# Side-chain chemistry of a minibinder for a DUF4352 protein

The site on this DUF4352 domain-containing protein from Bryobacterales posed a mixed chemical problem: mostly loop, it placed acidic and basic side chains beside small nonpolar ones and exposed backbone. A helical, 81-residue minibinder had to complement them all. All structures and binding outcomes were computed by a prediction model, not measured.

Target: MVFAALLAAASCKRRDRVVVEATQEEGTVLASVVHVADPRTATQLARGFYDVEGNAWRWTAGKFAVTLRPPAGAAQKGATLVFKFAFPEAVFTKTGPVTLAANVGGTALAPETFAKPGEQNYTRDVPATVLGKDAVVLEFSLDKALPPSAADQRELGVIATSIGFEAK

Starting binder: NEQDFLYSVPNLKRRLKIWKKLADKYKNKKDKKEFLRMLKETEKALKKLEKDLDSPKLRKELIEKYKALRSMMTMAYYANQ

This is the structural model for those sequences.
């Protein structure tokens, strides 16, 4: 399976000295973008994320949540949510298309149905009205997930790589 | 806690036996051969840990091999039924 090779390219950079702006090194300061394999932001993965695999990704359960810091100016301009994940062919073969629903601080975003395997982006505008605090909880749900089985004891949703805000 | 149970030696032994039986039934011979090769490597790592249960290095190595094997099983299982 070459799925891991496609995801590993995003994590192969050793440039932690130059792009640390996406991850905060100052202790408890939350990042506006969480890369799921980065241990510095792992505590922001609040629920529904399994262990790091391939040094690059984490499976999710059917429901999962992350805490993010809104980027500067988001309380006035809003932000763009970007969730990068993969929908492996093995999962798609069993579930068919899967619908992802999200809310940010309790405000529902438009759901999206993903009908193809492979790398996916869920991208949504997030209104400024829910981005006024230093932290906001994003909650995600999938309408279908693989149940626990003899092959894998976990309930499996999608393969996540990053969840974050882009500033406007 | 749940992580201690999930990666405990008894649980890992149980999972490896189950996976061997599943892989023995794989329709794709290339998938079967590769999975069983990695299973054998994981069993070797488990035997090493059993001889030195207090080694964090051996435990980490076993868990890394186990996670890789689990990923291969998850990706290949449904395609090989």
């Amino acid at each position: 399976m070459v799925f891991a090779a496609l995801l590993a390219a995003a994590s192969c950079k050793r440039r932690d000295r130059v792009v640390v702006e996406a991850t905060q090194e100052e202790g408890t300061v939350l990042a506006s973008v969480v890369h799921v394999a980065d241990p510095r932001t792992a505590t922001q993965l609040a629920r529904g994320f399994y262990d790091v695999e391939g040094n690059a990704w984490r499976w999710t359960a059917g429901k999962f949540a992350v805490t993010l810091r809104p980027p500067a100016g988001a309380a006035q301009k809003g932000a763009t949510l970007v969730f990068k994940f993969a929908f492996p062919e093995a999962v798609f073969t069993k579930t068919g298309p899967v619908t992802l629903a999200a809310n940010v601080g309790g405000t529902a975003l438009a759901p999206e149905t993903f009908a193809k395997p492979g790398e996916q982006n869920y991208t949504r505008d997030v209104p400024a009205t829910v981005l006024g605090k230093d932290a906001v909880v994003l909650e995600f749900s999938l309408d279908k997930a693989l149940p626990p089985s003899a092959a894998d004891q976990r309930e499996l949703g999608v393969i996540a790589t990053s969840i974050g805000f882009e500033a406007k | 806690n749940e992580q201690d149970f999930l990666y405990s030696v008894p649980n890992l032994k149980r999972r490896l036996k189950i996976w061997k039986k599943l892989a023995d039934k794989y329709k794709n011979k290339k998938d079967k051969k590769e999975f069983l090769r990695m299973l054998k490597e994981t069993e070797k790592a488990l035997k090493k840990l059993e001889k030195d249960l207090d080694s964090p290095k051996l435990r980490k190595e076993l868990i890394e091999k186990y996670k890789a094997l689990r990923s291969m099983m998850t990706m290949a299982y449904y395609a090989n039924q």

Each mutant was made from the running best and compared with it. Mutated residues belonged to the binder, and their contact partners to the target.

## The loops and the flanking lysine

The first mutant was Arg15→Met + Thr74→Val. Arg15, in helix 2, hydrogen-bonded to the target's Ala150 backbone and lay against Gln153; Thr74, in helix 4, hydrogen-bonded to Asp152. The predicted interface was plausibly less stable. Met15 only grazed its partners, Val74 rested on Asp152 and Leu156, and the pose shifted, costing binder Gln3 and Tyr7 their bonds to Asp51. Neither new side chain could donate a hydrogen bond, a likely cause.

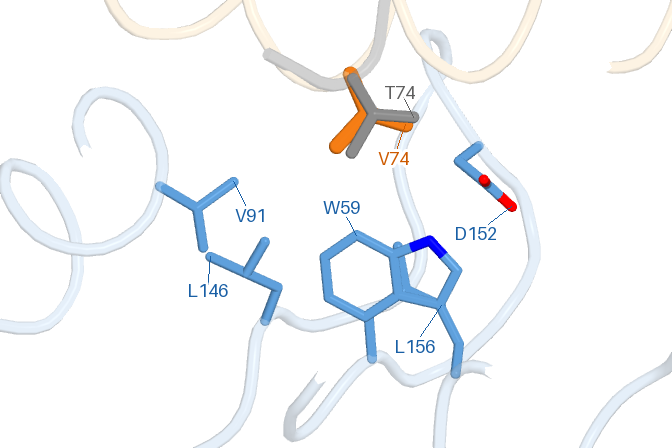
Thr74→Val near target Asp152 and Leu156, with the old binder overlaid on the new pose (old side chain gray, new orange, target residues blue). Each close-up shows one of several predicted models, with close polar atoms joined by dashes; some don't hold up in repeat predictions, and the text doesn't count them.

Tyr7→Leu + Arg70→Leu replaced a helix 1 hydrogen bond donor to Asp51 and a helix 4 arginine that formed a salt bridge with Glu53 and lay against Asp152 and Arg154. Predicted binding was far looser. Leu7 made no lasting contact and Leu70 only brushed Asp152 and Arg154. Leucines probably suited this acidic surface poorly, though their effects were not separated.

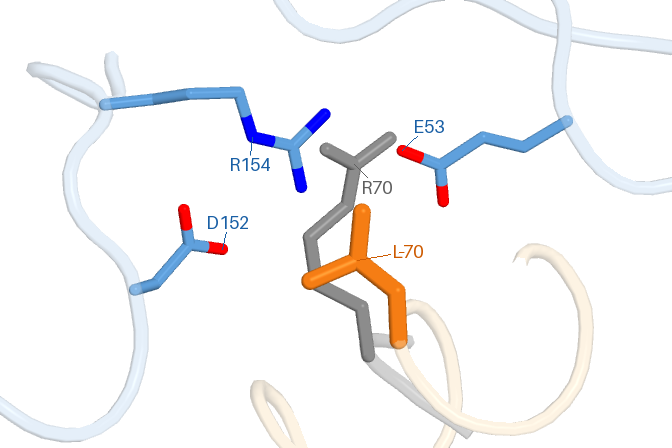
Arg70→Leu with target Glu53, Asp152 and Arg154.

Tyr78→Phe altered a helix 4 ring that leaned on Lys94. Modelled binding persisted essentially unchanged. Phe78 kept the contact, suggesting that the hydroxyl contributed little.

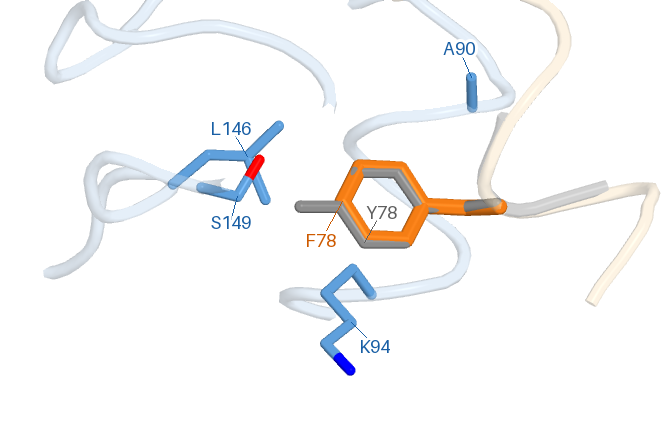
Tyr78→Phe with target Ala90, Lys94 and Leu146.

The binder was next altered by Lys67→Ala, at a helix 4 residue salt-bridged to Asp51. Its predicted grip loosened greatly. Ala67 lost touch with the target, and the Tyr7 bond to Asp51 and the Arg70 bridge to Glu53 also disappeared. The lysine's charge and reach apparently supported a wider polar network.

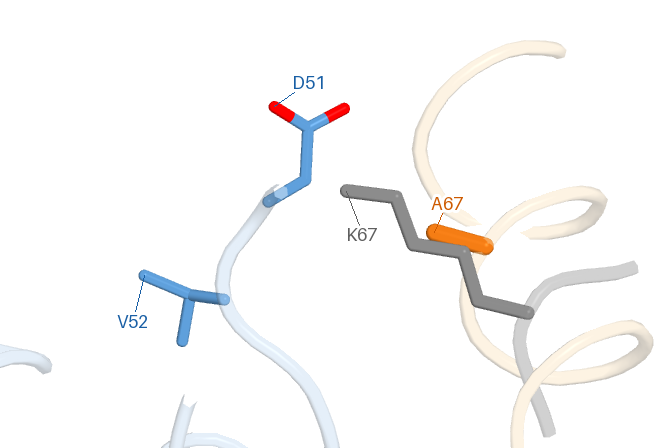
Lys67→Ala with target Asp51 and Val52.

Tyr78→Ile put a branched side chain in place of the ring on Lys94. The modelled interface was about as stable as before. Ile78 touched Ala90, Lys94 and Leu146, and its backbone hydrogen-bonded to Lys94, but binder Gln3 and Tyr7 released Asp51. Gains and losses may have cancelled.

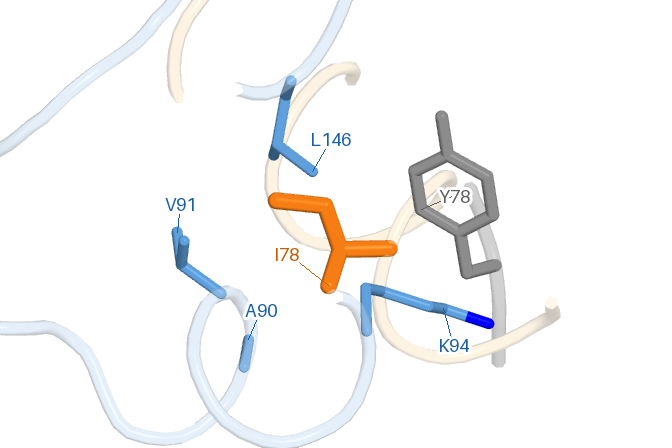
Tyr78→Ile with target Ala90, Lys94 and Leu146, the old binder overlaid on the new pose.

## The Ala150 and Asp51 loops

Arg15→Gln + Trp19→Tyr changed the helix 2 residues that hydrogen-bonded to the backbones of Ala150 and Ala151, respectively. Predicted binding was tighter, and this mutant became the running best. Both backbone bonds survived, Gln15 added a hydrogen bond to Gln153, and Tyr19 settled against Ala151. Elsewhere, binder Glu2 engaged Asp51 while Tyr7 lost its bond there. The shorter polar side chains may have fitted the loop more closely, but neither was tested alone.

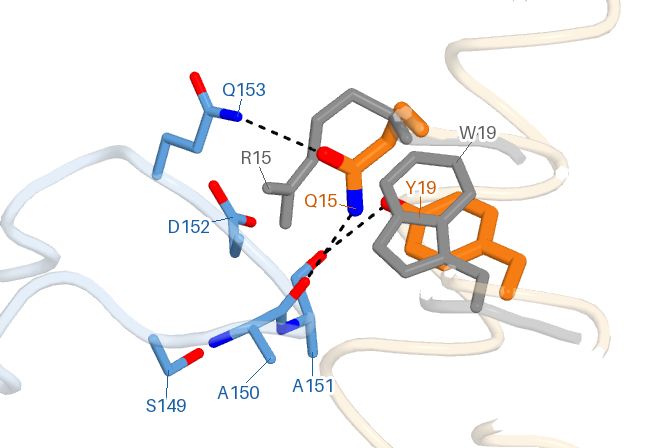
Arg15→Gln + Trp19→Tyr with target Ala150, Ala151 and Gln153.

In Glu2→Leu + Met72→Lys, the outgoing helix 1 glutamate touched Tyr50, hydrogen-bonded to the Asp51 backbone and formed a salt bridge with Arg154, although it sat near the like-charged Glu53. Met72, in helix 4, had no regular partner. Computed binding deteriorated. Neither new residue engaged the target, and the pose shifted. Losing Glu2's contacts without replacement was a plausible cause, though Lys72 may have contributed.

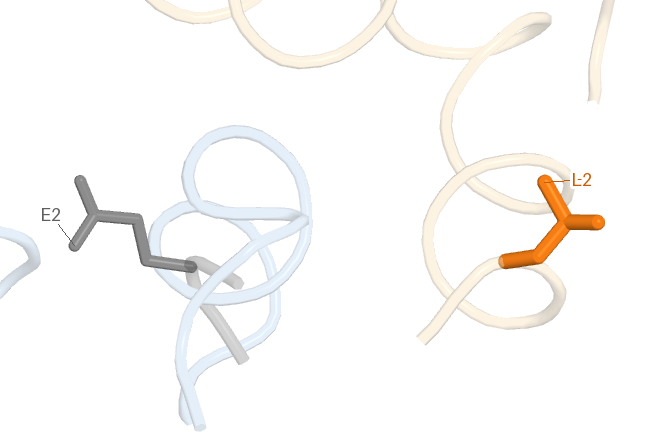
Glu2→Leu, with the old binder overlaid on the new pose and no target residue near enough to draw.

## Helix 4 and the binder's C-terminus

Met73→Ile exchanged a side chain resting on Ala151. The predicted grip stayed about as it was. Ile73 made the same contact, so this small methyl surface seemed to accept either shape.

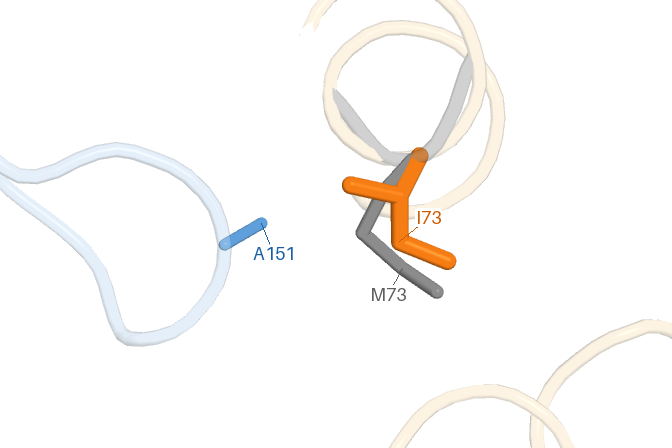
Met73→Ile with target Ala151.

Ser71→Gly removed a side chain that only grazed Glu53. The interface was predicted to be similarly stable. Gly71 made no lasting contact, implying that the serine had added little.

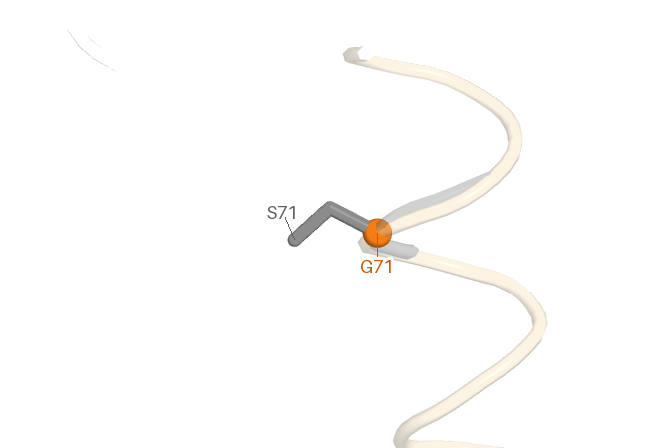
Ser71→Gly, with the old binder overlaid on the new pose and no target residue within drawing range.

Gln81→Ala shortened the terminal residue, which brushed Lys94. Predicted binding was probably indistinguishable from that of the running best. The contact vanished, but had presumably been too faint to matter.

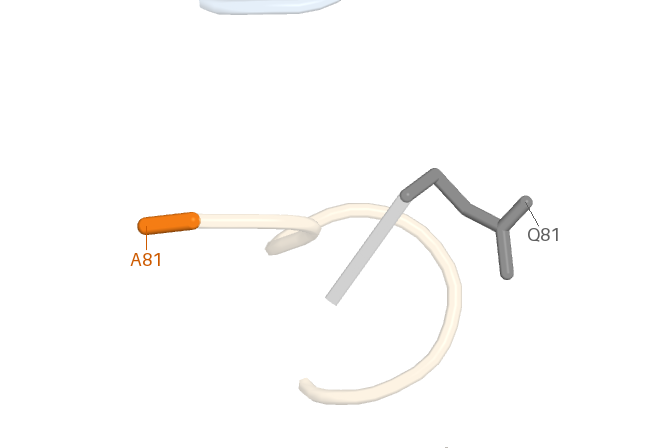
Gln81→Ala, with the old binder overlaid on the new pose and no target residue close enough to show.

Arg70→Ala + Tyr78→Leu replaced the salt-bridge partner of Glu53 and the ring that now lay against Ala90, Lys94 and Leu146. Modelled binding deteriorated sharply. The binder could not be placed reliably, so no new contacts could be assigned. Because position 78 had tolerated Phe and Ile, the missing arginine was the likelier cause.

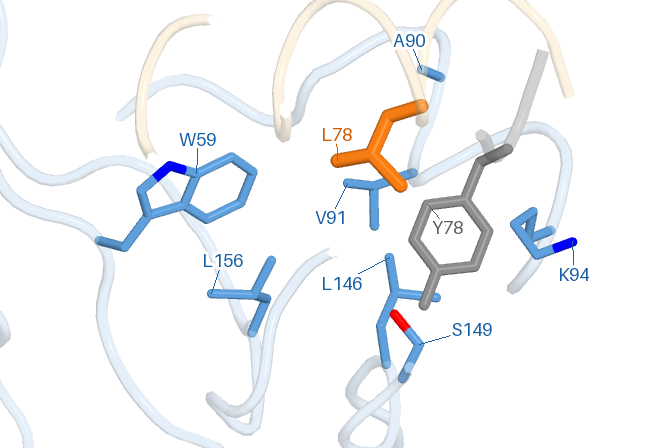
Tyr78→Leu with target Ala90, Lys94 and Leu146.

## The rim of the Ala150 loop

Tyr77→Asn altered a helix 4 ring touching Ser149 and Ala151. The expected grip was much the same. Asn77 retained only Ala151, suggesting that the ring and its Ser149 contact were dispensable.

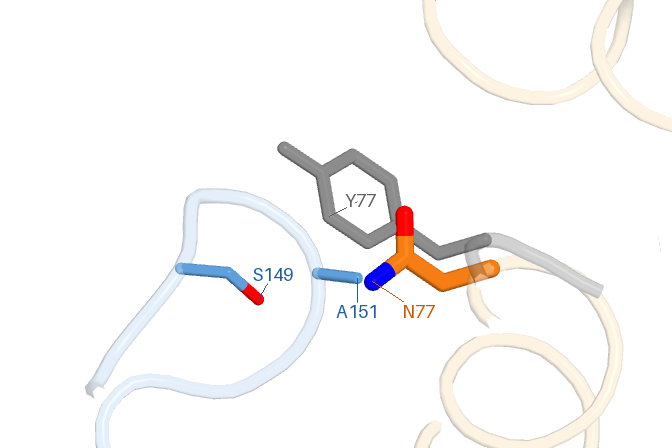
Tyr77→Asn with target Ser149 and Ala151.

Leu22→Ala trimmed a helix 2 side chain covering Ala150 and Ala151. The computed interface was less stable. Ala22 reached neither residue, and probably left their nonpolar surfaces more exposed to water.

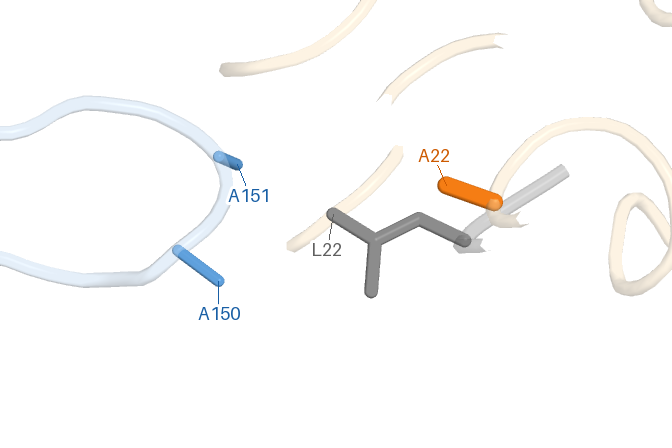
Leu22→Ala with target Ala150 and Ala151.

## The Arg154 region and Ala151

Glu2→Phe replaced the glutamate that contacted Tyr50, Asp51 and Arg154 from a position near Glu53. Predicted binding was tighter, and this mutant became the running best. Phe2 lay against Tyr50 and Arg154, binder Gln3 met Asp51, and binder Leu6 moved from Asp51 to Gln153 and Arg154. Charge removal alone seemed an insufficient explanation, since the Leu2 mutant had also lacked the charge. The flat ring probably offered aromatic and cation–π interactions that leucine could not.

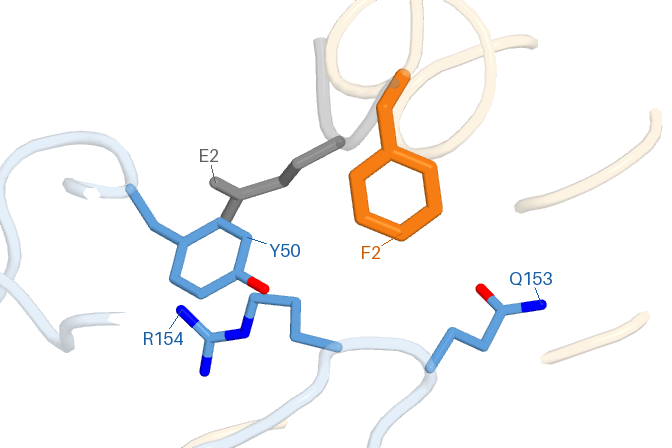
Glu2→Phe with target Tyr50, Gln153 and Arg154, the old binder overlaid on the new pose.

Met73→Gln made the helix 4 side chain on Ala151 polar. Modelled binding persisted with little change. Gln73 kept the contact, as isoleucine had, suggesting little chemical preference here.

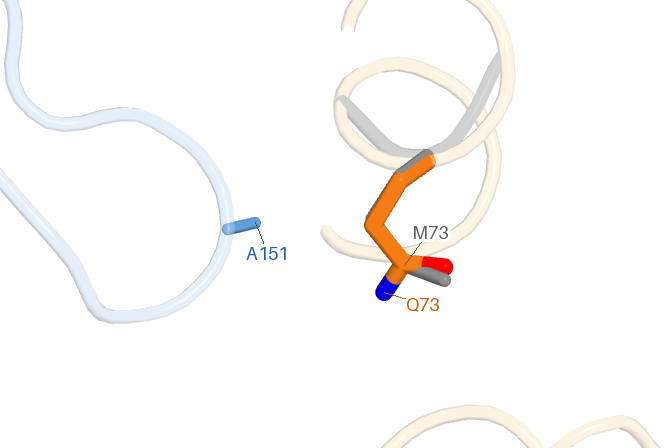
Met73→Gln with target Ala151.

Leu6→Gln + Arg70→Ala replaced the helix 1 leucine on Gln153 and Arg154 and the arginine paired with Glu53. The predicted grip loosened drastically, and no trustworthy binding arrangement emerged. Every mutant lacking Arg70 had fared much worse, which implicated its salt bridge, although each carried a second mutation.

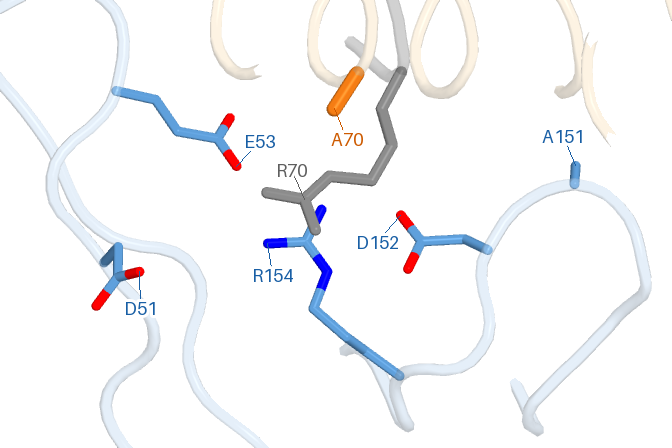
Arg70→Ala with target Glu53, Asp152 and Arg154.

## The complete interface

The best design carried Glu2→Phe + Arg15→Gln + Trp19→Tyr. It was predicted to bind far better than the starting binder, with a confidently modelled interface.

Final binder: NFQDFLYSVPNLKRQLKIYKKLADKYKNKKDKKEFLRMLKETEKALKKLEKDLDSPKLRKELIEKYKALRSMMTMAYYANQ

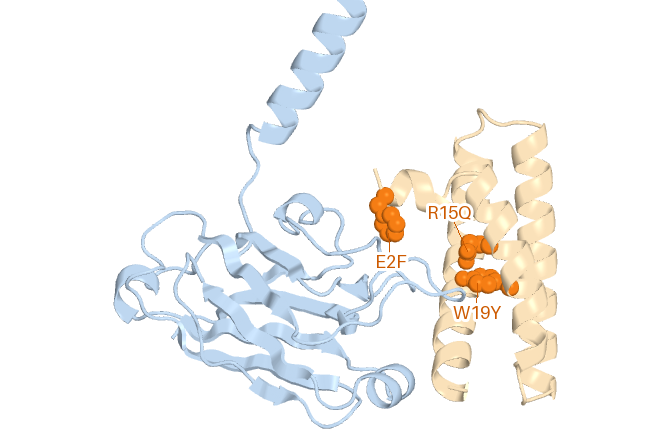
The final complex, with the target pale blue, the binder pale orange and side chains that differ from the start as orange spheres.

The predictions favored long, positive side chains facing the target's acidic loop: binder Lys67 for Asp51 and, on less direct evidence, Arg70 for Glu53. They also favored an aromatic ring at binder position 2 against target Tyr50 and Arg154. Along the target's Ala150–Gln153 loop, the preferred combination was hydrogen bond donors at binder positions 15, 19 and 74 (Gln, Tyr and Thr), with nonpolar bulk at 22.

Binder positions 71, 73, 77 and 81 tolerated the mutations tried, and 78 accepted aromatic or branched nonpolar side chains. The changes to avoid, by these predictions, were removing the basic residues, shortening Leu22, and trading hydrogen-bonding side chains for aliphatic ones opposite the target's polar loops.